# Side-chain changes in a minibinder against a PaaI family thioesterase

The target was a PaaI family thioesterase from Gammaproteobacteria.

Target sequence: MAYELMQTGYHAMLNYQHRDWGKGFSTVTLQIEPKHLNLAGVLHGGVLSGLLDIVCAQSGIYFPDEQVIRRSVTLSLTTTFTGQCCEGLITASGKVRAQGRRIYSASGEVKDAQGNLLAFGEGTFRYRSQDPIPANK

Starting binder sequence: SFAAAEAAAREQLEAELRRFGVNFSDQQTTFLAAIVAAYVVDDELDEDERDEDFLNVISQQLKYYGAPDDDLVQAIFQIYKRLRQ

Folding the sequences together gives this model.
């Protein structure tokens, strides 16, 4: 269930891979492909912002003890770009920083294979009013 | 609207942060304003639950920013209450 949701639409278009996902955190990787590059041949800032949105949102929606997903919407996302990259495997990670019943905030980072910071950001998210969905299994 | 709430919250936050001598970046202040706005526009929680949840989340966020201060939490809470009216 959760993987099917993550493999459709925009998320499938980016073609990132889940690495770790738990209560309060999420990690994905992206193998850079030509479709991810801007006209100058470096990783597009929109890809970096997209990965930050993905991992920040995902960090707060998985409740493994209950085996459910509480879907959310992004209210605000900030991105600060700190480095460039044109190839290789990059890692995005997100962590919940404040969490309530309706709202959570998370911070995120994207690093290259050598651990150099490419971007960081913060997101504010609101849980949808719909019922939680099964997390698969 | 969320955008209107965010702009109003940001203006009042800038004043309160200055009064408390807190030097958040523009990005941090904008992000804090977004959290306040999220609660200003919320229709899902009862008023008492929303107030309690707001205080909890703001306290956590200020701690993450390295500025835990119960008086500042209360000042930000008053911004949220004014904007809800």
């Amino acid at each position: 269930m959760a993987y099917e949701l993550m493999q459709t639409g925009y998320h499938a278009m980016l073609n990132y891979q889940h690495r770790d996902w738990g209560k309060g955190f999420s990690t994905v990787t992206l193998q850079i492909e030509p479709k991810h590059l801007n006209l100058a041949g470096v990783l597009h800032g929109g890809v970096l912002s997209g990965l930050l949105d993905i991992v920040c949102a995902q960090s707060g929606i998985y409740f493994p003890d209950e085996q459910v997903i509480r879907r959310s919407v992004t209210l605000s996302l900030t991105t600060t770009f700190t480095g460039q990259c044109c190839e290789g495997l990059i890692t995005a990670s997100g962590k919940v920083r404040a969490q309530g019943r309706r709202i959570y905030s998370a911070s995120g980072e994207v690093k290259d294979a050598q651990g150099n910071l490419l971007a960081f950001g913060e997101g504010t998210f609101r849980y949808r009013s719909q019922d939680p969905i099964p997390a698969n299994k | 609207s969320f955008a209107a709430a965010e702009a109003a919250a940001r203006e009042q936050l800038e004043a309160e942060l200055r009064r408390f001598g807190v030097n958040f970046s523009d990005q941090q202040t904008t992000f804090l304003a977004a959290i306040v706005a999220a609660y200003v526009v919320d229709d899902e929680l009862d008023e008492d639950e929303r107030d309690e949840d707001f205080l909890n989340v703001i306290s956590q966020q200020l701690k993450y920013y390295g500025a835990p201060d119960d008086d500042l939490v209360q000042a930000i809470f008053q911004i949220y209450k004014r904007l809800r009216q």

All structures and binding effects described here were predicted by computation, and none was measured.

## The third helix and the loop before it

The mutant Y64->W, in the binder's third helix, scored about level with its parent, the starting design, and was not kept. Tyrosine had rested against target R97 and hydrogen-bonded to target S107. Tryptophan lost that bond but touched both residues and target E122, so its broader ring may have made up the difference.

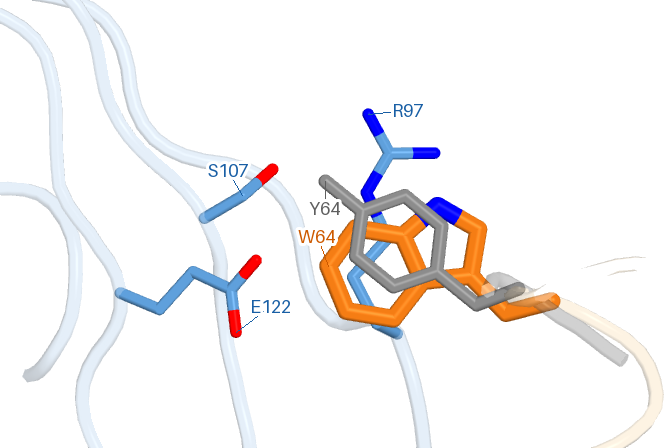
Y64->W beside target R97, S107 and E122, with the old side chain gray, the new one orange and target residues blue. In every panel, a dashed line is a polar contact in that particular model; the discussion ignores those that don't recur across predictions.

Y64->E underperformed the parent in silico. Glutamate formed a salt bridge with target R97, but the bond to target S107 disappeared and binder Y65 no longer lay against target E122. A charge pair apparently could not replace the aromatic ring.

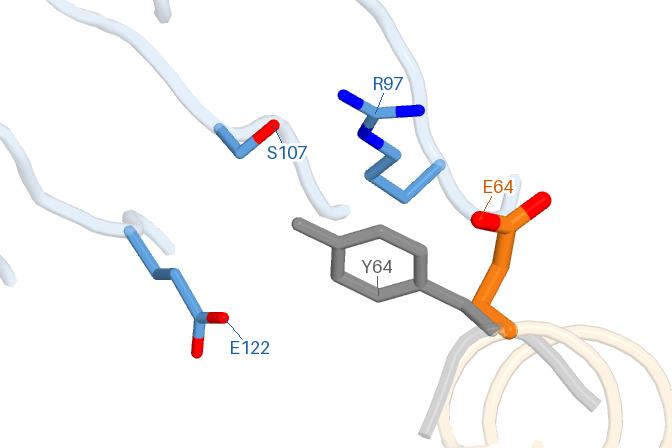
Y64->E with target R97, S107 and E122.

E44->N, in the binder loop before the third helix, was predicted to be neutral and was set aside. Asparagine leaned on target R102 as glutamate had, suggesting that this contact did not need a negative charge.

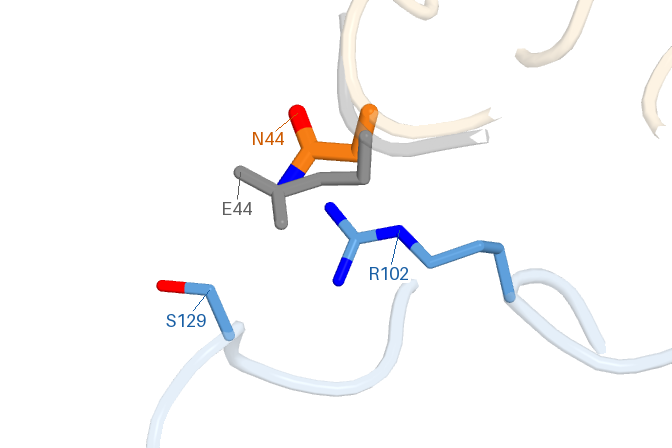
E44->N near target R102 and S129.

Back in the third helix, Y64->V weakened the modelled interaction. Valine still reached target R97 but could not bond to target S107, and binder Q27, F31 and Y65 each lost some packing. A short, branched side chain probably covered too little of this surface.

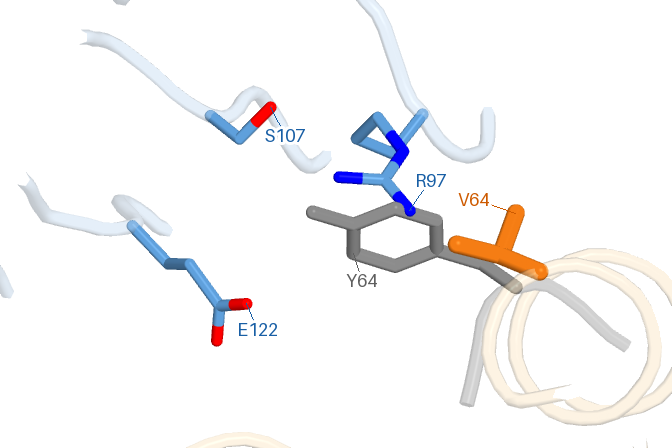
Y64->V facing target R97, S107 and E122.

## The helices along the target's strands and loop

F2->M, in the first helix, scored above the parent and was carried forward. Phenylalanine had sat against target L75, which methionine only grazed, while binder E49 gained contact with target R101 elsewhere. These contacts do not readily explain the improvement.

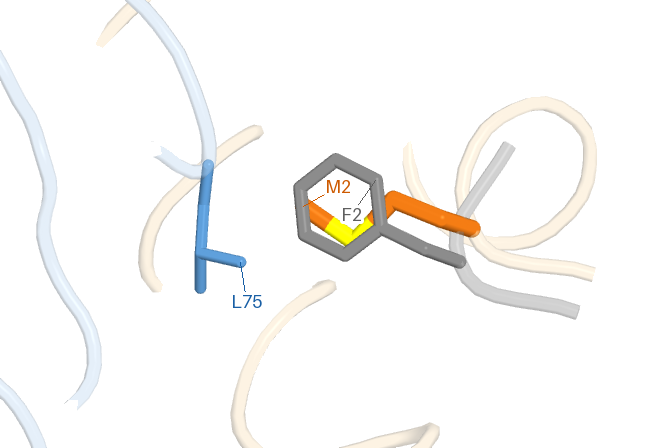
F2->M next to target L75.

The third-helix mutation Q60->I was predicted to be strongly deleterious. Isoleucine preserved the contact with target A98 but lacked the amide through which glutamine had bonded to the backbone of target Q99. Covering a backbone polar group without supplying a partner is generally costly, and may have been so here.

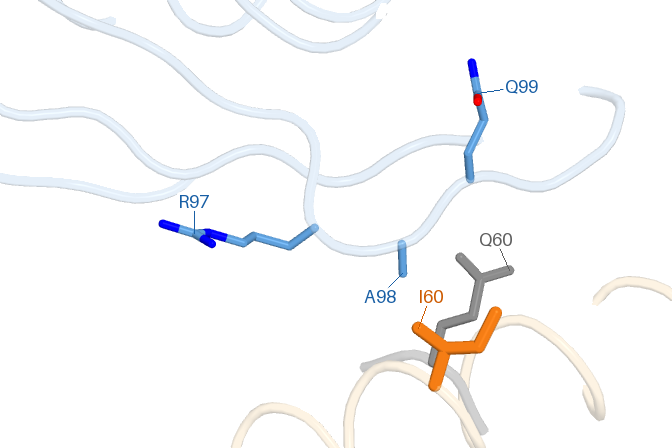
Q60->I alongside target R97, A98 and Q99.

With A38->V in the second helix, the modelled interaction hardly changed, and the parent stayed. Both side chains touched target I103. Binder F31 traded target S105 for S76 and T78, among other shifts, so the extra bulk seemed to redistribute contacts with little net effect.

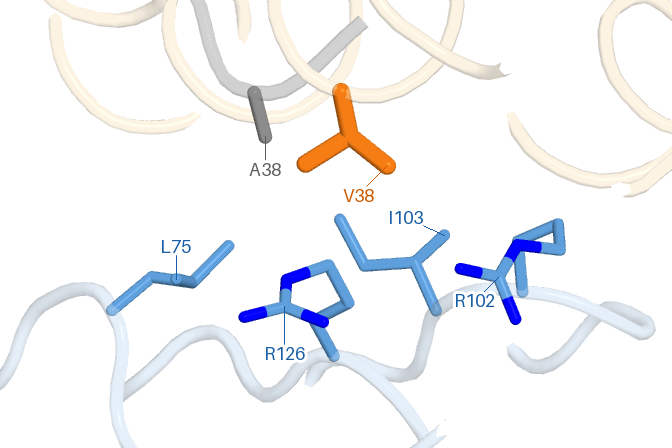
A38->V among target L75, R102, I103 and R126.

Q27->M, earlier in that helix, scored about the same as the parent and was not adopted. Methionine stayed against target T78 but gave up glutamine's hydrogen bonds to target T78 and T80. Those bonds may have been worth little, as is common where water can take their place.

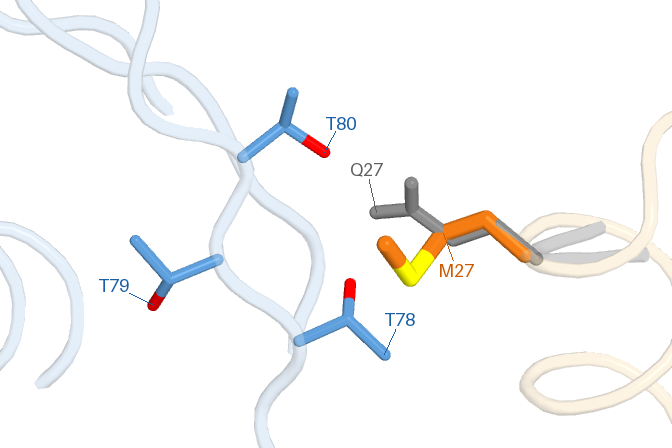
Q27->M opposite target T78, T79 and T80.

D53->L, in the third helix, scored far below the parent. Aspartate had nestled against target loop residues G100 and R101 and hydrogen-bonded to the R101 backbone. The mutant could not be placed reliably on the target, leaving its contacts unknown. A small acidic group plausibly suited this arginine-bearing loop much better than a hydrocarbon did.

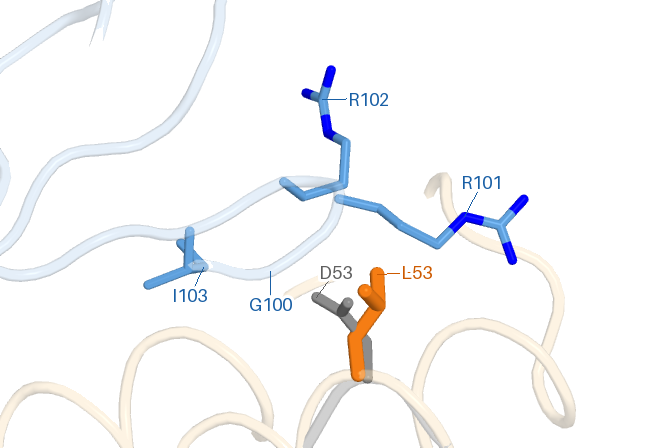
D53->L laid onto the parent's pose, with target G100, R101, R102 and I103.

The modelled interaction became much weaker with I35->R in the second helix. Isoleucine had lain against target T124, whereas arginine met target S105 and hydrogen-bonded to it. The new bond probably did not repay the cost of fitting a long, charged side chain between helix and sheet.

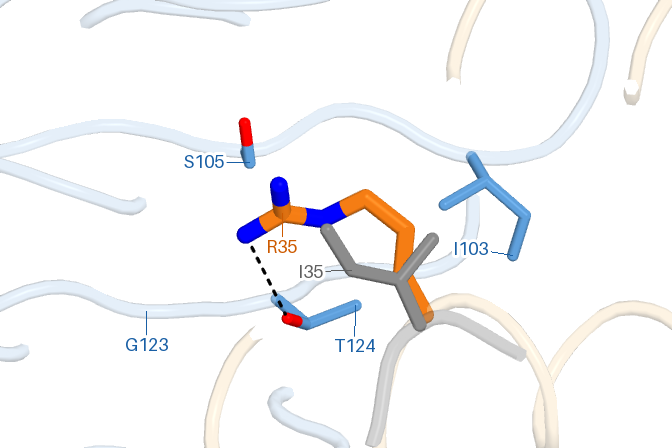
I35->R with target I103, S105, G123 and T124.

One position earlier, A34->T outperformed the parent in silico and joined M2 in the new parent. Alanine had scarcely reached target S76. Threonine made fuller contact with it and hydrogen-bonded to target T124, although binder I35 eased away from that residue. Its methyl and hydroxyl groups likely matched this patch of small, polar side chains.

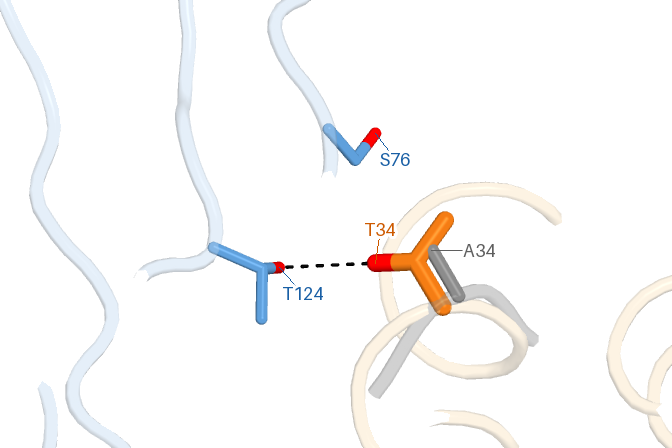
A34->T beside target S76 and T124.

Q60->M, in the third helix, scored below this parent. Methionine touched target A98 and Q99, but the bond to the Q99 backbone was gone, as was one from binder D53 to the backbone of target R102. Both nonpolar replacements thus pointed to the value of glutamine's amide, with flexible methionine perhaps easier to accommodate than isoleucine.

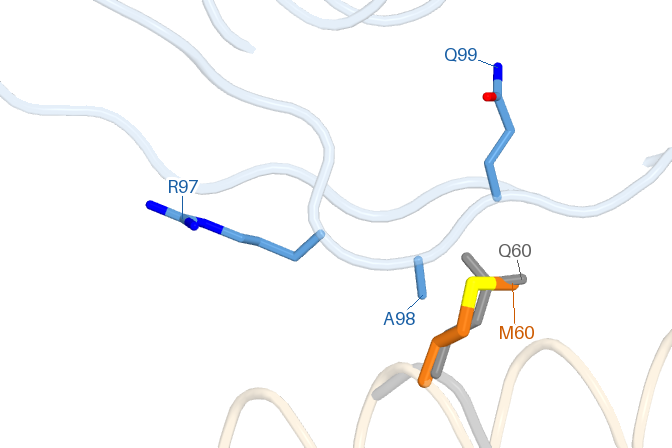
Q60->M along target R97, A98 and Q99.

The second-helix mutation I35->A was predicted to be deleterious. In this parent, isoleucine only brushed target S105 and T124, and alanine was similarly marginal against target I103. Neighboring contacts rearranged: some appeared, but binder F31 lost target E122 and G123, and binder A38 lost target I103. Taken with the arginine result, this suggested that isoleucine supplied nonpolar bulk that kept its neighbors positioned.

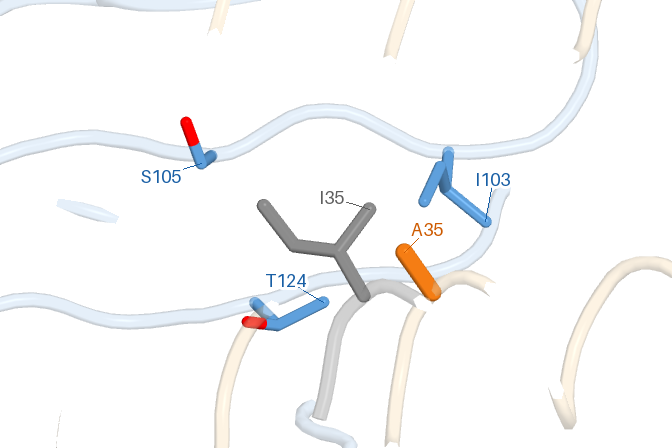
I35->A near target I103, S105 and T124.

Y64->E, now made in the parent carrying M2 and T34, underperformed by a wide margin in silico. Glutamate again stayed against target R97 and formed a salt bridge with it, while losing the bond to target S107. The missing ring remained the likely cause, though the contacts do not show why the penalty was larger this time.

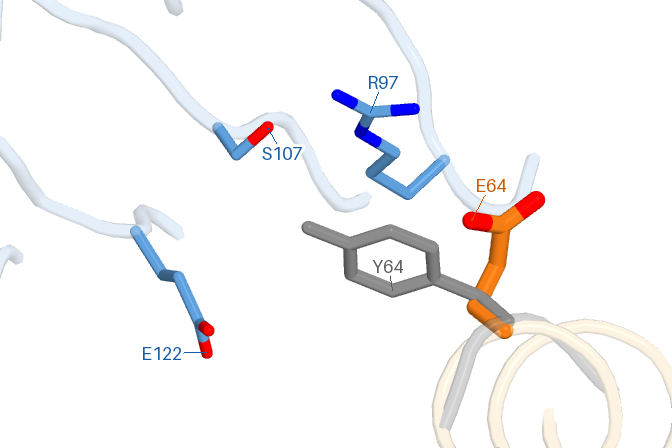
Y64->E amid target R97, S107 and E122.

## The second helix and the loop after it

Q27->K was predicted to be neutral, so glutamine remained in the second helix. Of glutamine's hydrogen bonds to target T78 and T80, lysine retained the one to T80. Together with the methionine mutant, this implied a position tolerant of long side chains of quite different chemistry.

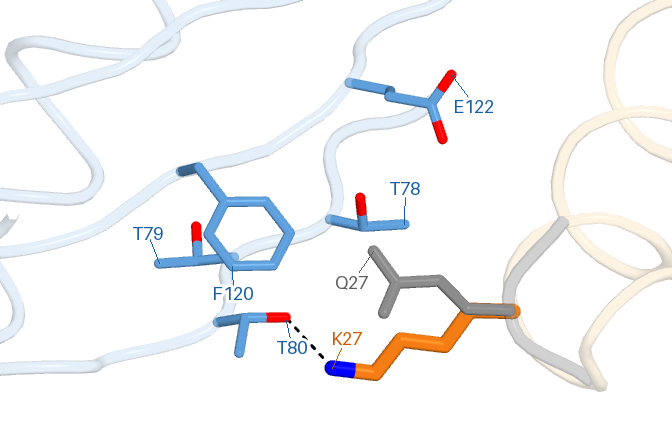
Q27->K with target T78, T79, T80, F120 and E122.

A helical turn further on, F31->V strengthened the modelled interaction, and the mutant became the parent. Phenylalanine had spread over target S105, E122, G123 and T124, of which valine kept only E122. However, binder T30 now met target T78, and binder T34 reached target L75 and hydrogen-bonded to target S76. Removing the bulky ring may have let the helix settle more snugly onto the sheet.

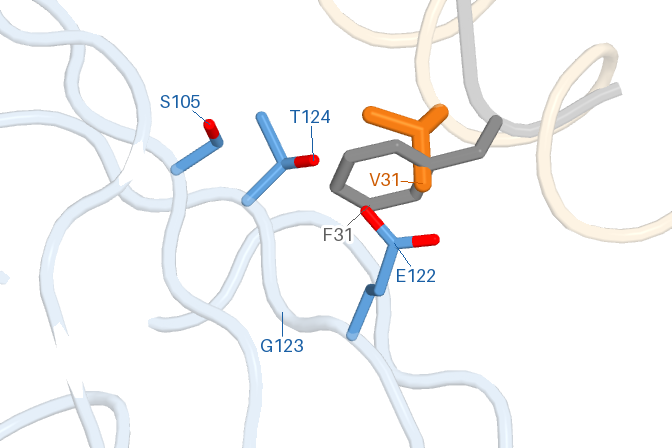
F31->V across from target S105, E122, G123 and T124.

In the following loop, D42->E scored on a par with the parent and was not retained. Both acids formed a salt bridge with target R102, and the longer glutamate also lay along it. Binder E44 exchanged its packing against R102 for a salt bridge and touched target S129. Either length of acid appeared to serve.

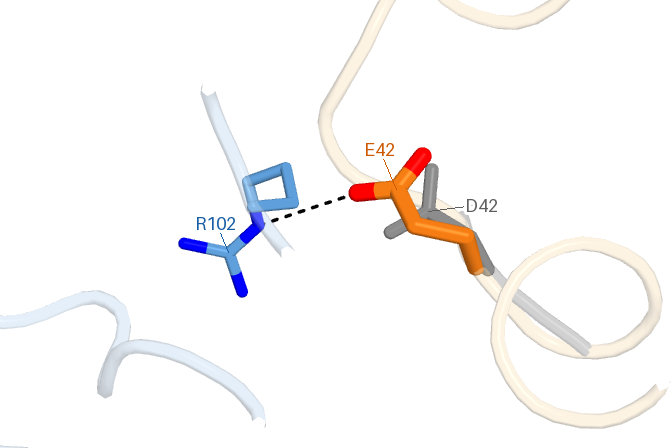
D42->E beside target R102.

## The whole interface

The best design combined F2->M, F31->V and A34->T. It scored far above the starting design, and its interface was predicted with confidence.

Final binder sequence: SMAAAEAAAREQLEAELRRFGVNFSDQQTTVLATIVAAYVVDDELDEDERDEDFLNVISQQLKYYGAPDDDLVQAIFQIYKRLRQ

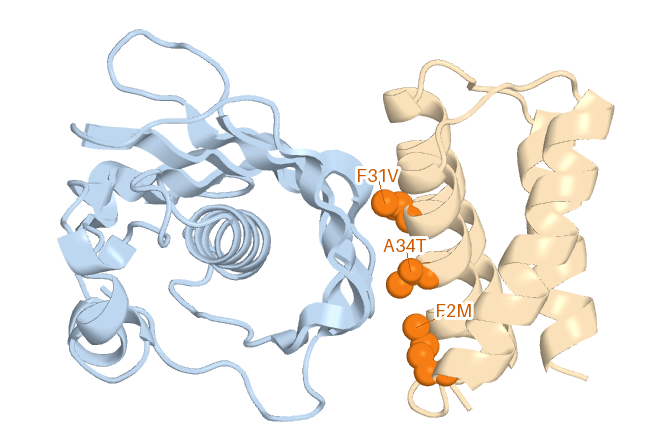
The final complex, with the target pale blue, the binder pale orange and the side chains from F2->M, F31->V and A34->T as orange spheres.

Against the target's strands, the predictions favored modest, branched side chains on the binder's second helix: valine at 31, threonine at 34 beside target S76 and T124, and isoleucine at 35, where both alanine and arginine were unfavorable. Methionine was preferred to phenylalanine at binder position 2, near target L75, for no clear structural reason.

On the third helix, the predictions favored aspartate at 53 and glutamine at 60, both bonding to the target's backbone, and an aromatic ring at 64 against target R97. Binder positions 27, 38, 42 and 44 tolerated the mutations tried, although only acids were compared at 42. Binder Y39, L45, E49, Q61 and Y65 also lined the interface but were never varied. The changes to avoid, by these predictions, were nonpolar replacements at 53 or 60, loss of the ring at 64, and a long charged or very small side chain at 35, even when the new residue offered a salt bridge or hydrogen bond of its own.